Mutating an antibody Fv against a tail assembly chaperone

The surface this antibody covers is mostly helical: a helix carrying both acidic and basic side chains, the short loop that follows it, and a hydrophobic patch formed with neighbouring helices. The target is a tail assembly chaperone from Pseudomonadota, possibly just one domain of it. All structures and binding effects here are computed, not measured, and may be mistaken.

Target sequence: MFKLDFSDTYPWPVEVALIDDKGKTKKTRFVAVFRRLNRHEVESLLDETKSGEIDDAEFCRRVVEDWKEVIDADGNPLQFSPQNLDAVIEIVPVAGCIVRSWFDSIAEGARKN

Starting Fv: VH: QVQLQQSGGGLVQPGGSMKIFCAASGFKIGNNQMDWVRQSPEKGLEWVAEIGPRLMGSETYYAESVKGRFTITRDDSKSRMSLQMNSLRAEDTGIYYCSGLVKKDEYWGQGTTVTVSS VL: DIQLTQTPLSLPVSLGDQASISCRSSQSVENQWGFNKLHWYLQKPGQSPKLLIYKVSNRMSGVPDRFSGSGSGTDFTLKISSVEAEDLGVYFCSQDVSLTTFGGGTKLEIK

Co-folded model of the target and the binder:
Amino acid sequence: MFKLDFSDTYPWPVEVALIDDKGKTKKTRFVAVFRRLNRHEVESLLDETKSGEIDDAEFCRRVVEDWKEVIDADGNPLQFSPQNLDAVIEIVPVAGCIVRSWFDSIAEGARKN
Amino acid sequence: QVQLQQSGGGLVQPGGSMKIFCAASGFKIGNNQMDWVRQSPEKGLEWVAEIGPRLMGSETYYAESVKGRFTITRDDSKSRMSLQMNSLRAEDTGIYYCSGLVKKDEYWGQGTTVTVSS
Amino acid sequence: DIQLTQTPLSLPVSLGDQASISCRSSQSVENQWGFNKLHWYLQKPGQSPKLLIYKVSNRMSGVPDRFSGSGSGTDFTLKISSVEAEDLGVYFCSQDVSLTTFGGGTKLEIK
Repeated sequence: MFKLDFSDTYPWPVEVALIDDKGKTKKTRFVAVFRRLNRHEVESLLDETKSGEIDDAEFCRRVVEDWKEVIDADGNPLQFSPQNLDAVIEIVPVAGCIVRSWFDSIAEGARKN
Repeated sequence: QVQLQQSGGGLVQPGGSMKIFCAASGFKIGNNQMDWVRQSPEKGLEWVAEIGPRLMGSETYYAESVKGRFTITRDDSKSRMSLQMNSLRAEDTGIYYCSGLVKKDEYWGQGTTVTVSS
Repeated sequence: DIQLTQTPLSLPVSLGDQASISCRSSQSVENQWGFNKLHWYLQKPGQSPKLLIYKVSNRMSGVPDRFSGSGSGTDFTLKISSVEAEDLGVYFCSQDVSLTTFGGGTKLEIK
């Protein structure tokens, strides 16, 4: 039986590979809380992506509602806000990692032959 | 203001190789899905290859008829897309177009003729 | 691959006539979000193809409202309510729900 669940958001892991102060690759992850888009919103977002109307930062702002397991330089939890999202996605390659994870979350077959 | 300007092409013998180019102006070519489409009297319009926007991982796809022989690439610093064509066959003869959807319009290059003949 | 079959191959008309062009797909062109990815192009002599209608019925900017698209499942139709001289050329349907394919074309020409 299909149950109608209208949760506005869902959690999804985001893996990020960063280069630390010593030039070594650090793999880390956090949990993005993505907005649950309806089918028209998904189709529109995909069209905008293919046509170059939206960049990765704008994509992130559209789909990310919250996060978990993000910490600041002192090791304290960094609270989600639009301002903090903007700061985090400026870190290369964080925005791209979020976008990639979002595509994984909606359907693995969206781009397959 | 958006333009796709093609170059390359010409006559090549079967089994030969050739590279054709599509230069973009008025937009960043790496931000868009871009395609190669060819046209011949025998087969009409035939999609050849695509490369996705960088945001979607720059994934490439090929028609079965060219897979393994053709390679689509993009050089964002030169605002240019290329199609490397190897092991060419007579059936590859046609006019090659590059195309892309830029915002709310679809743009096509002027076409480049490739002739594969002995 | 999804094959697209257009009929007729040639459509002779007088200016002012209604024209109707059919495109049939070998399988559904509906994507997983419920959108039919079936499009119509016009290629005028000596020009590159130009997109007229996307996703069955959505006219591109600058395309007159005498052009309309319809259909569902595997059967799609392009109609021109009153043919004008600038409408002459070859019409192609295309799909991109999977790897892009094109129909064989329909030449709209004067009787």

Numbering runs sequentially along each chain, not by an antibody scheme. Antibody residues are marked heavy-chain or light-chain, and unmarked residues are the target's. At the outset, the light chain lies against the helix around E43, while the heavy chain covers T49 through E53 and reaches toward F59, V99 and F103. Each step mutates the best design so far, the parent.

The first step is light-chain D96K, in CDR-L3, and predicted binding is improved. Neither the aspartate nor the lysine keeps a steady contact with the target, although light-chain K37 gains a hydrogen bond to the backbone of N113. The charge reversal may suit the acidic side chains along the helix, but any such effect is indirect. This variant becomes the parent.

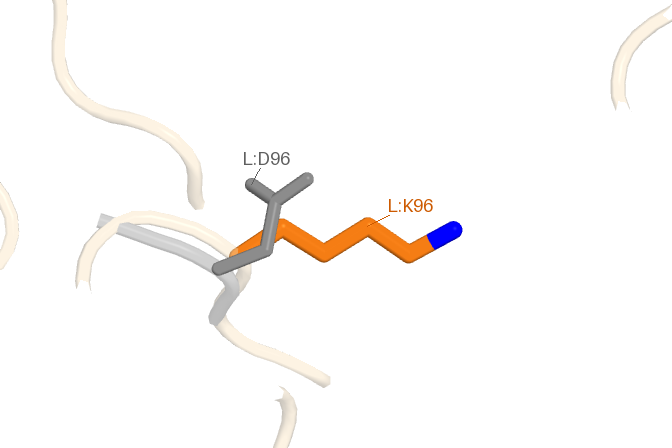
Light-chain D96K, with the old side chain gray and the new one orange; target residues, blue in these close-ups, are too distant to be drawn here. Dashes in these pictures mark polar contacts in a single prediction; the text follows the consensus of the predictions, so the two can differ.

Heavy-chain P53L together with light-chain L99F is predicted to be severely damaging. In the parent, the CDR-H2 proline rests on T49 and the CDR-L3 leucine only grazes K112. The variant cannot be placed reliably on the target. Losing the proline could loosen CDR-H2, or either larger side chain could crowd the interface, and the pair does not tell us which.

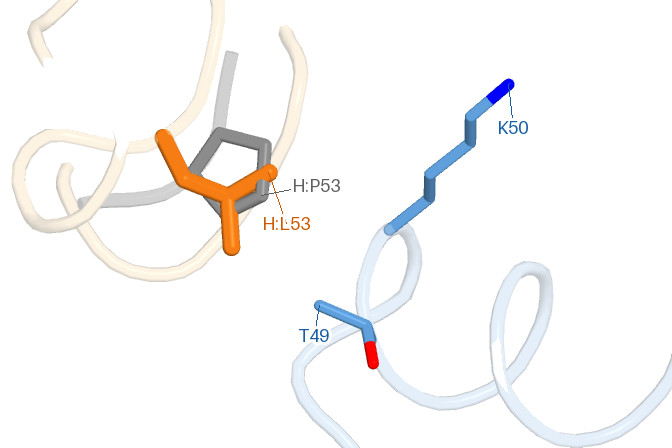
Heavy-chain P53L beside T49 and K50.

With light-chain W33E/K55I, predicted affinity falls steeply. The CDR-L1 tryptophan had been lying against R39, V42, L46, A110 and N113, and the CDR-L2 lysine had formed salt bridges with E43 and D47. No trustworthy pose emerges. The pair puts a carboxylate on a largely greasy surface and takes a positive charge away from an acidic one, and either could account for the loss.

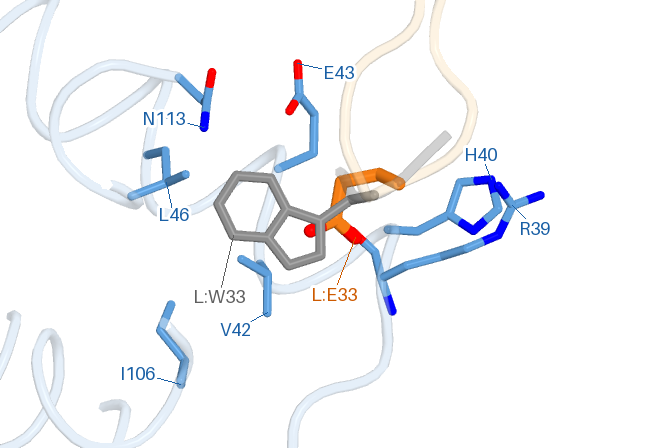
Light-chain W33E laid onto the parent's pose, near R39, V42, E43, L46 and I106.

Heavy-chain N32S/E50Q is predicted to be advantageous. The CDR-H1 asparagine had hydrogen-bonded to the backbone of S51, whereas the serine only brushes K50 and S51. Heavy-chain position 50, in CDR-H2, makes no lasting contact as either residue. The gains appear nearby: heavy-chain N31 pairs backbone to backbone with G52, heavy-chain L101 settles against K50, and heavy-chain K103 adds a backbone hydrogen bond with S51. The light-chain K37 bond to N113 disappears. A smaller side chain may let the target's loop sit more snugly, but removing the negative charge could matter as much. Both mutations are carried forward.

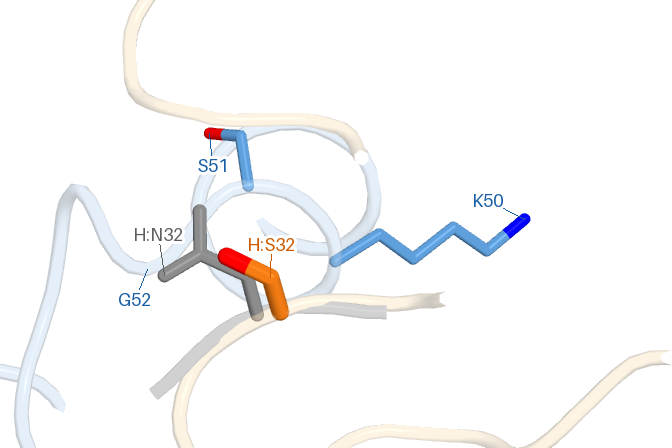
Heavy-chain N32S next to K50, S51 and G52.

Heavy-chain S32D is predicted to impair binding drastically. The serine's light touch on K50 and S51 gives way to a complex with no dependable pose. Asparagine, of similar size, was accommodated here earlier, so I suspect the charge: a carboxylate would sit near the loop's backbone carbonyls and not far from D47 and E48.

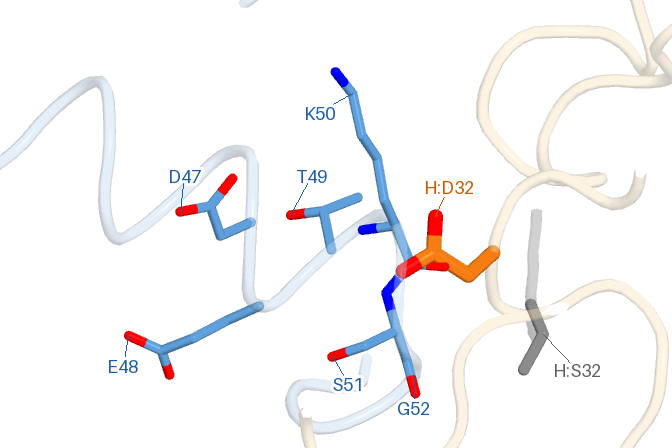
Heavy-chain S32D superimposed on the parent's pose, alongside the stretch from D47 to G52.

Combining heavy-chain S32N with light-chain F35R greatly reduces predicted binding. The asparagine recovers its hydrogen bond to the S51 backbone. The arginine, in CDR-L1, hydrogen-bonds to H40 and forms a salt bridge with E43, but lacks the phenylalanine's packing on R39. Heavy-chain L101 also leaves K50, and light-chain K55 stops packing against E43, while light-chain W33 starts to. The new polar bonds apparently fail to pay for what is lost, though neither mutation can be singled out.

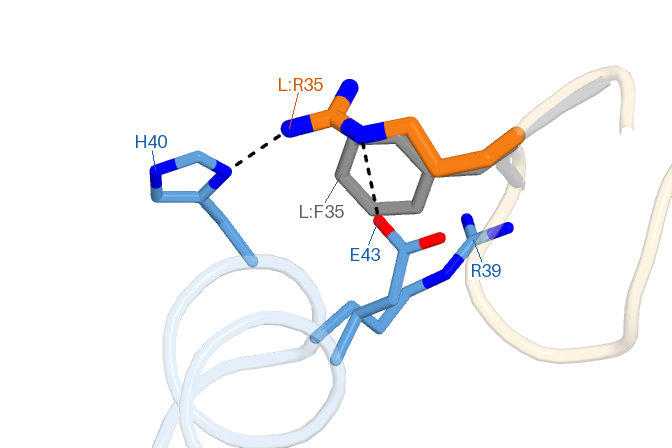
Light-chain F35R with R39, H40 and E43.

Light-chain W33F is predicted to be tolerated, with no clear gain, so the parent stays. The smaller ring gives up R39 but still covers V42 and L46, and light-chain L99 picks up a backbone hydrogen bond with N113. Covering those two hydrophobic residues seems to be the main job of this position.

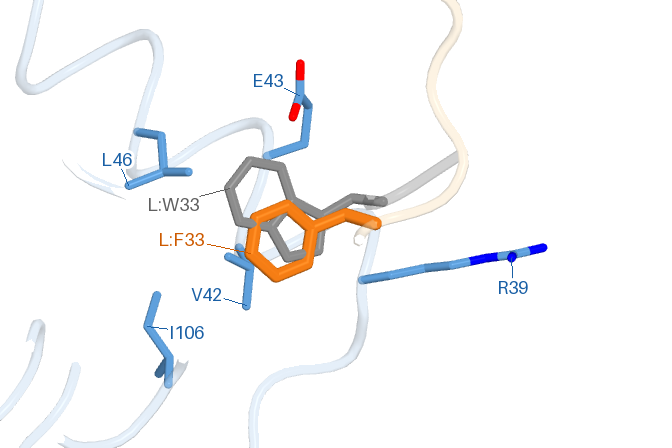
Light-chain W33F among R39, V42, E43, L46 and I106.

After heavy-chain K104G, in CDR-H3, predicted binding is essentially unchanged, and the lysine is retained. Its salt bridge with E53 goes, and the glycine makes a backbone hydrogen bond with S51 as heavy-chain K103 loses one. The ion pair may be worth little because water competes for both charges.

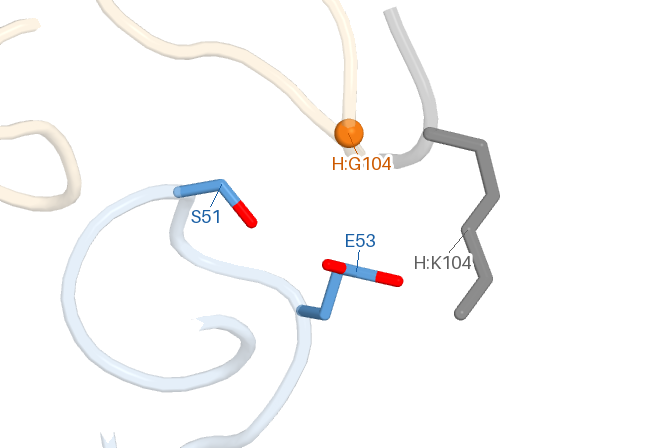
Heavy-chain K104G near S51 and E53.

Light-chain N31S is predicted to be harmful. The CDR-L1 asparagine donates a hydrogen bond to E43, which the shorter serine scarcely reaches. Being polar is apparently not enough without the length to meet the carboxylate.

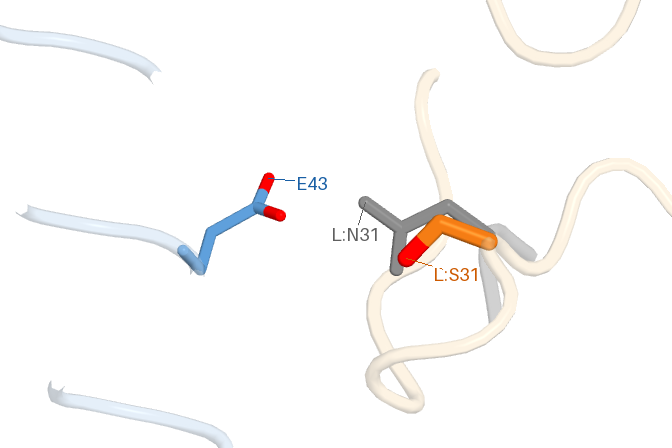
Light-chain N31S opposite E43.

Predicted affinity drops sharply with light-chain N31G/K37R, both in CDR-L1. Glycine has no steady contact with the target, so the hydrogen bond to E43 is gone again. Arginine, like the lysine before it, pairs with E43 while sitting close to the like charge of K50, and light-chain F35 slips off R39. The missing bond fits the serine result, but added loop flexibility or the bulkier arginine may also contribute.

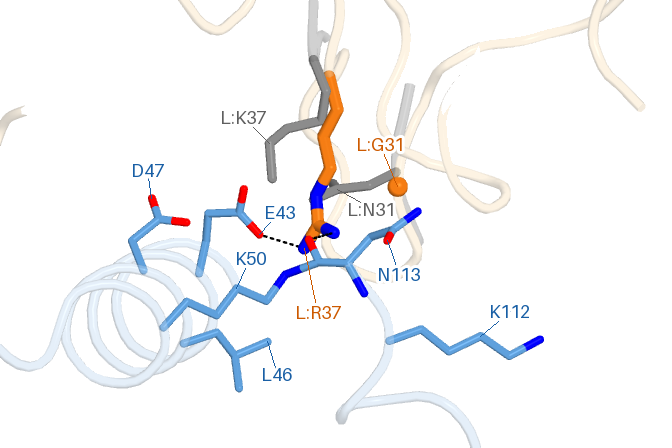
Light-chain N31G/K37R with E43, L46, D47 and K50.

Heavy-chain L55I with light-chain F35M is predicted to impair binding. The isoleucine, in CDR-H2, keeps the leucine's contacts with T49, D56, F59 and V99 and adds D55. The methionine holds on to E43 but loses R39 and H40. New contacts elsewhere, heavy-chain E59 with R111 and light-chain L99 with N113, do not make up the difference. The loss of the flat aromatic face is the more visible change, but the isoleucine's different branching cannot be ruled out.

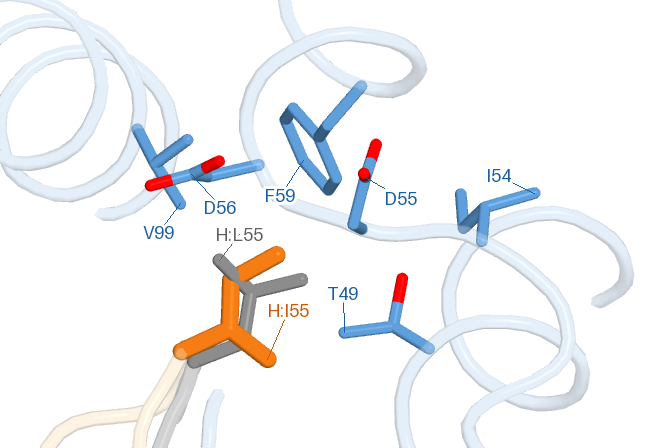
Heavy-chain L55I surrounded by T49, D55, D56, F59 and V99.

Light-chain K55R reduces predicted binding. Lysine lies against E43 and pairs with both E43 and D47, one helical turn apart, while arginine keeps only D47. With the charge conserved, the likely explanation is geometric: the compact ammonium group serves both carboxylates better than the broad guanidinium does.

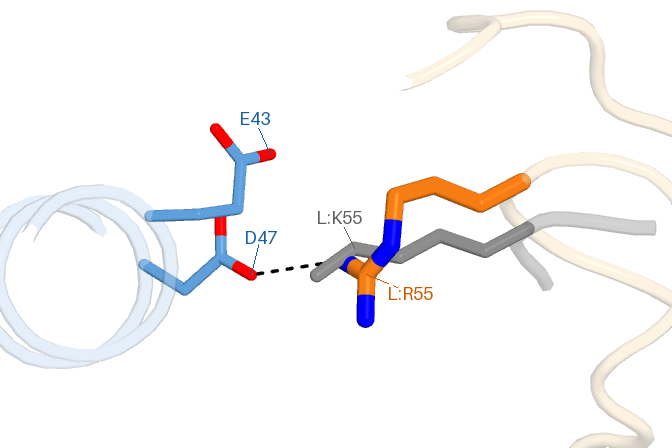
Light-chain K55R facing E43 and D47.

With heavy-chain G57F, predicted affinity rises. The CDR-H2 glycine had no steady contact, and the new ring packs against V99 and R100. It probably buries more of the hydrophobic patch that heavy-chain L55 and M56 already occupy, without costing an existing contact. This is the new parent.

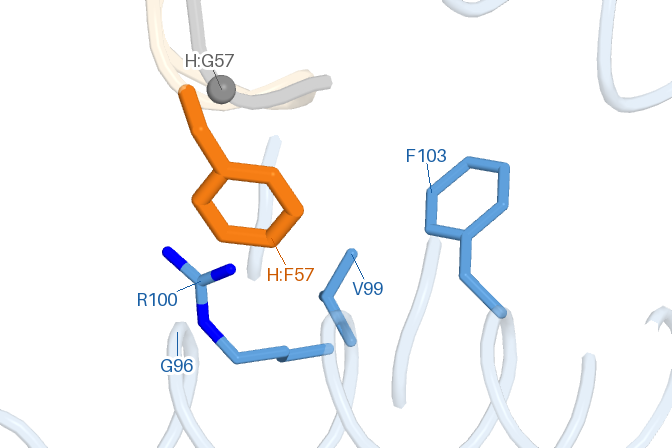
Heavy-chain G57F with G96, V99, R100 and F103.

On this background, light-chain W33F is predicted to be harmless but no improvement, and tryptophan stays. Here the tryptophan also reaches I106 and A110 and makes a backbone hydrogen bond with R39. Phenylalanine keeps only V42 and L46, which again suggests that those are the contacts that count.

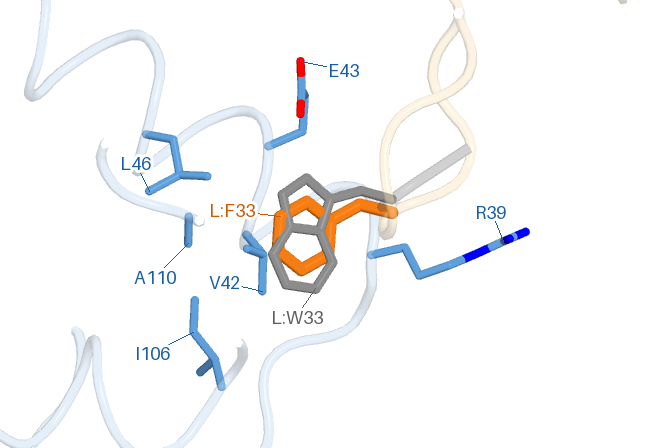
Light-chain W33F with R39, V42, L46, I106 and A110.

Light-chain N31H is predicted to be damaging. Histidine makes no hydrogen bond to E43 and merely skims N113. Every replacement tried here, smaller or larger, loses that bond, so the reach and geometry of the amide seem to be what matters.

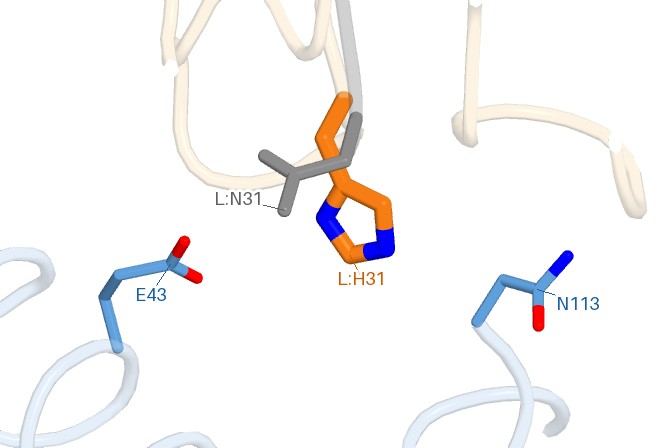
Light-chain N31H with E43 and N113.

Heavy-chain K103N, in CDR-H3, leaves predicted binding about where it was and is not adopted. Asparagine preserves the main-chain pairing with S51 and the packing on E53. The additional backbone hydrogen bond with S51 passes to heavy-chain K104, which now also packs on E53. This position appears to work mainly through its backbone.

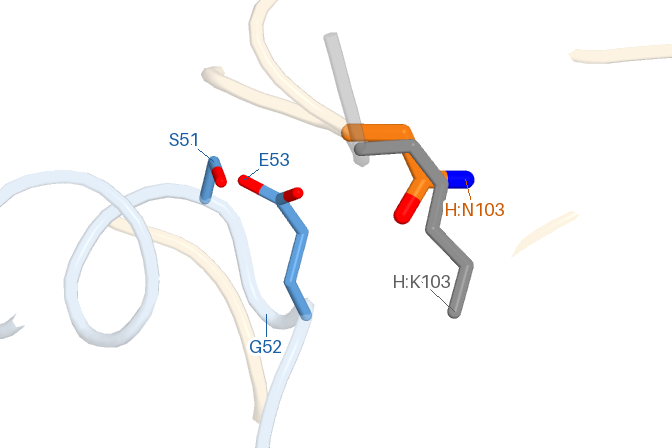
Heavy-chain K103N beside S51, G52 and E53.

The best design overall carries heavy-chain N32S/E50Q/G57F and light-chain D96K. Its predicted binding is greatly improved over the start, and its interface is modelled with confidence.

Final Fv: VH: QVQLQQSGGGLVQPGGSMKIFCAASGFKIGNSQMDWVRQSPEKGLEWVAQIGPRLMFSETYYAESVKGRFTITRDDSKSRMSLQMNSLRAEDTGIYYCSGLVKKDEYWGQGTTVTVSS VL: DIQLTQTPLSLPVSLGDQASISCRSSQSVENQWGFNKLHWYLQKPGQSPKLLIYKVSNRMSGVPDRFSGSGSGTDFTLKISSVEAEDLGVYFCSQKVSLTTFGGGTKLEIK

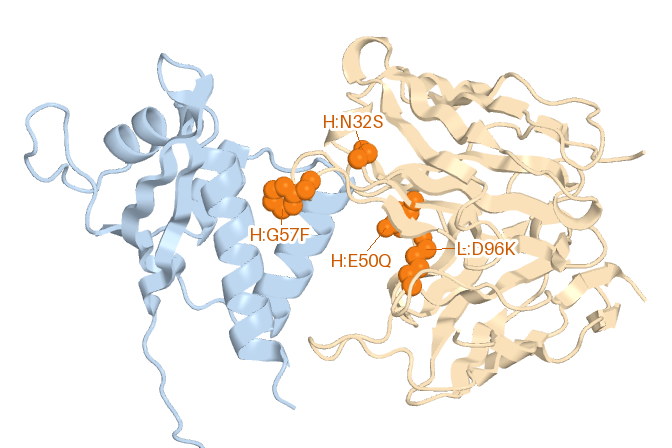
The final complex, with the target pale blue, the antibody pale orange and the side chains that differ from the start as orange spheres.

On the charged helix, the predictions favor a close fit around E43: asparagine at light-chain 31, lysine at light-chain 55 to span E43 and D47, and the original light-chain K37, although that was only changed in a pair. Even conservative replacements at light-chain 31 and 55 are best avoided. Light-chain 33 wants an aromatic ring over V42 and L46, either tryptophan or phenylalanine, and the paired mutations argue more tentatively for keeping phenylalanine at light-chain 35. Away from direct contact, lysine is preferred to aspartate at light-chain 96.

On the heavy-chain side, the predictions favor hydrophobic side chains at 55, 56 and 57 over the patch around F59, V99 and F103, with the best evidence for phenylalanine at 57. Heavy-chain P53 is safest left alone. The stretch from K50 to E53 is held largely through backbone hydrogen bonds from heavy-chain N31, Q33 and K103, so the lysines at heavy-chain 103 and 104 can each be replaced at little predicted cost. Next to that loop, the models prefer a small, neutral serine at heavy-chain 32, in company with glutamine at heavy-chain 50, and strongly disfavor putting aspartate in the serine's place.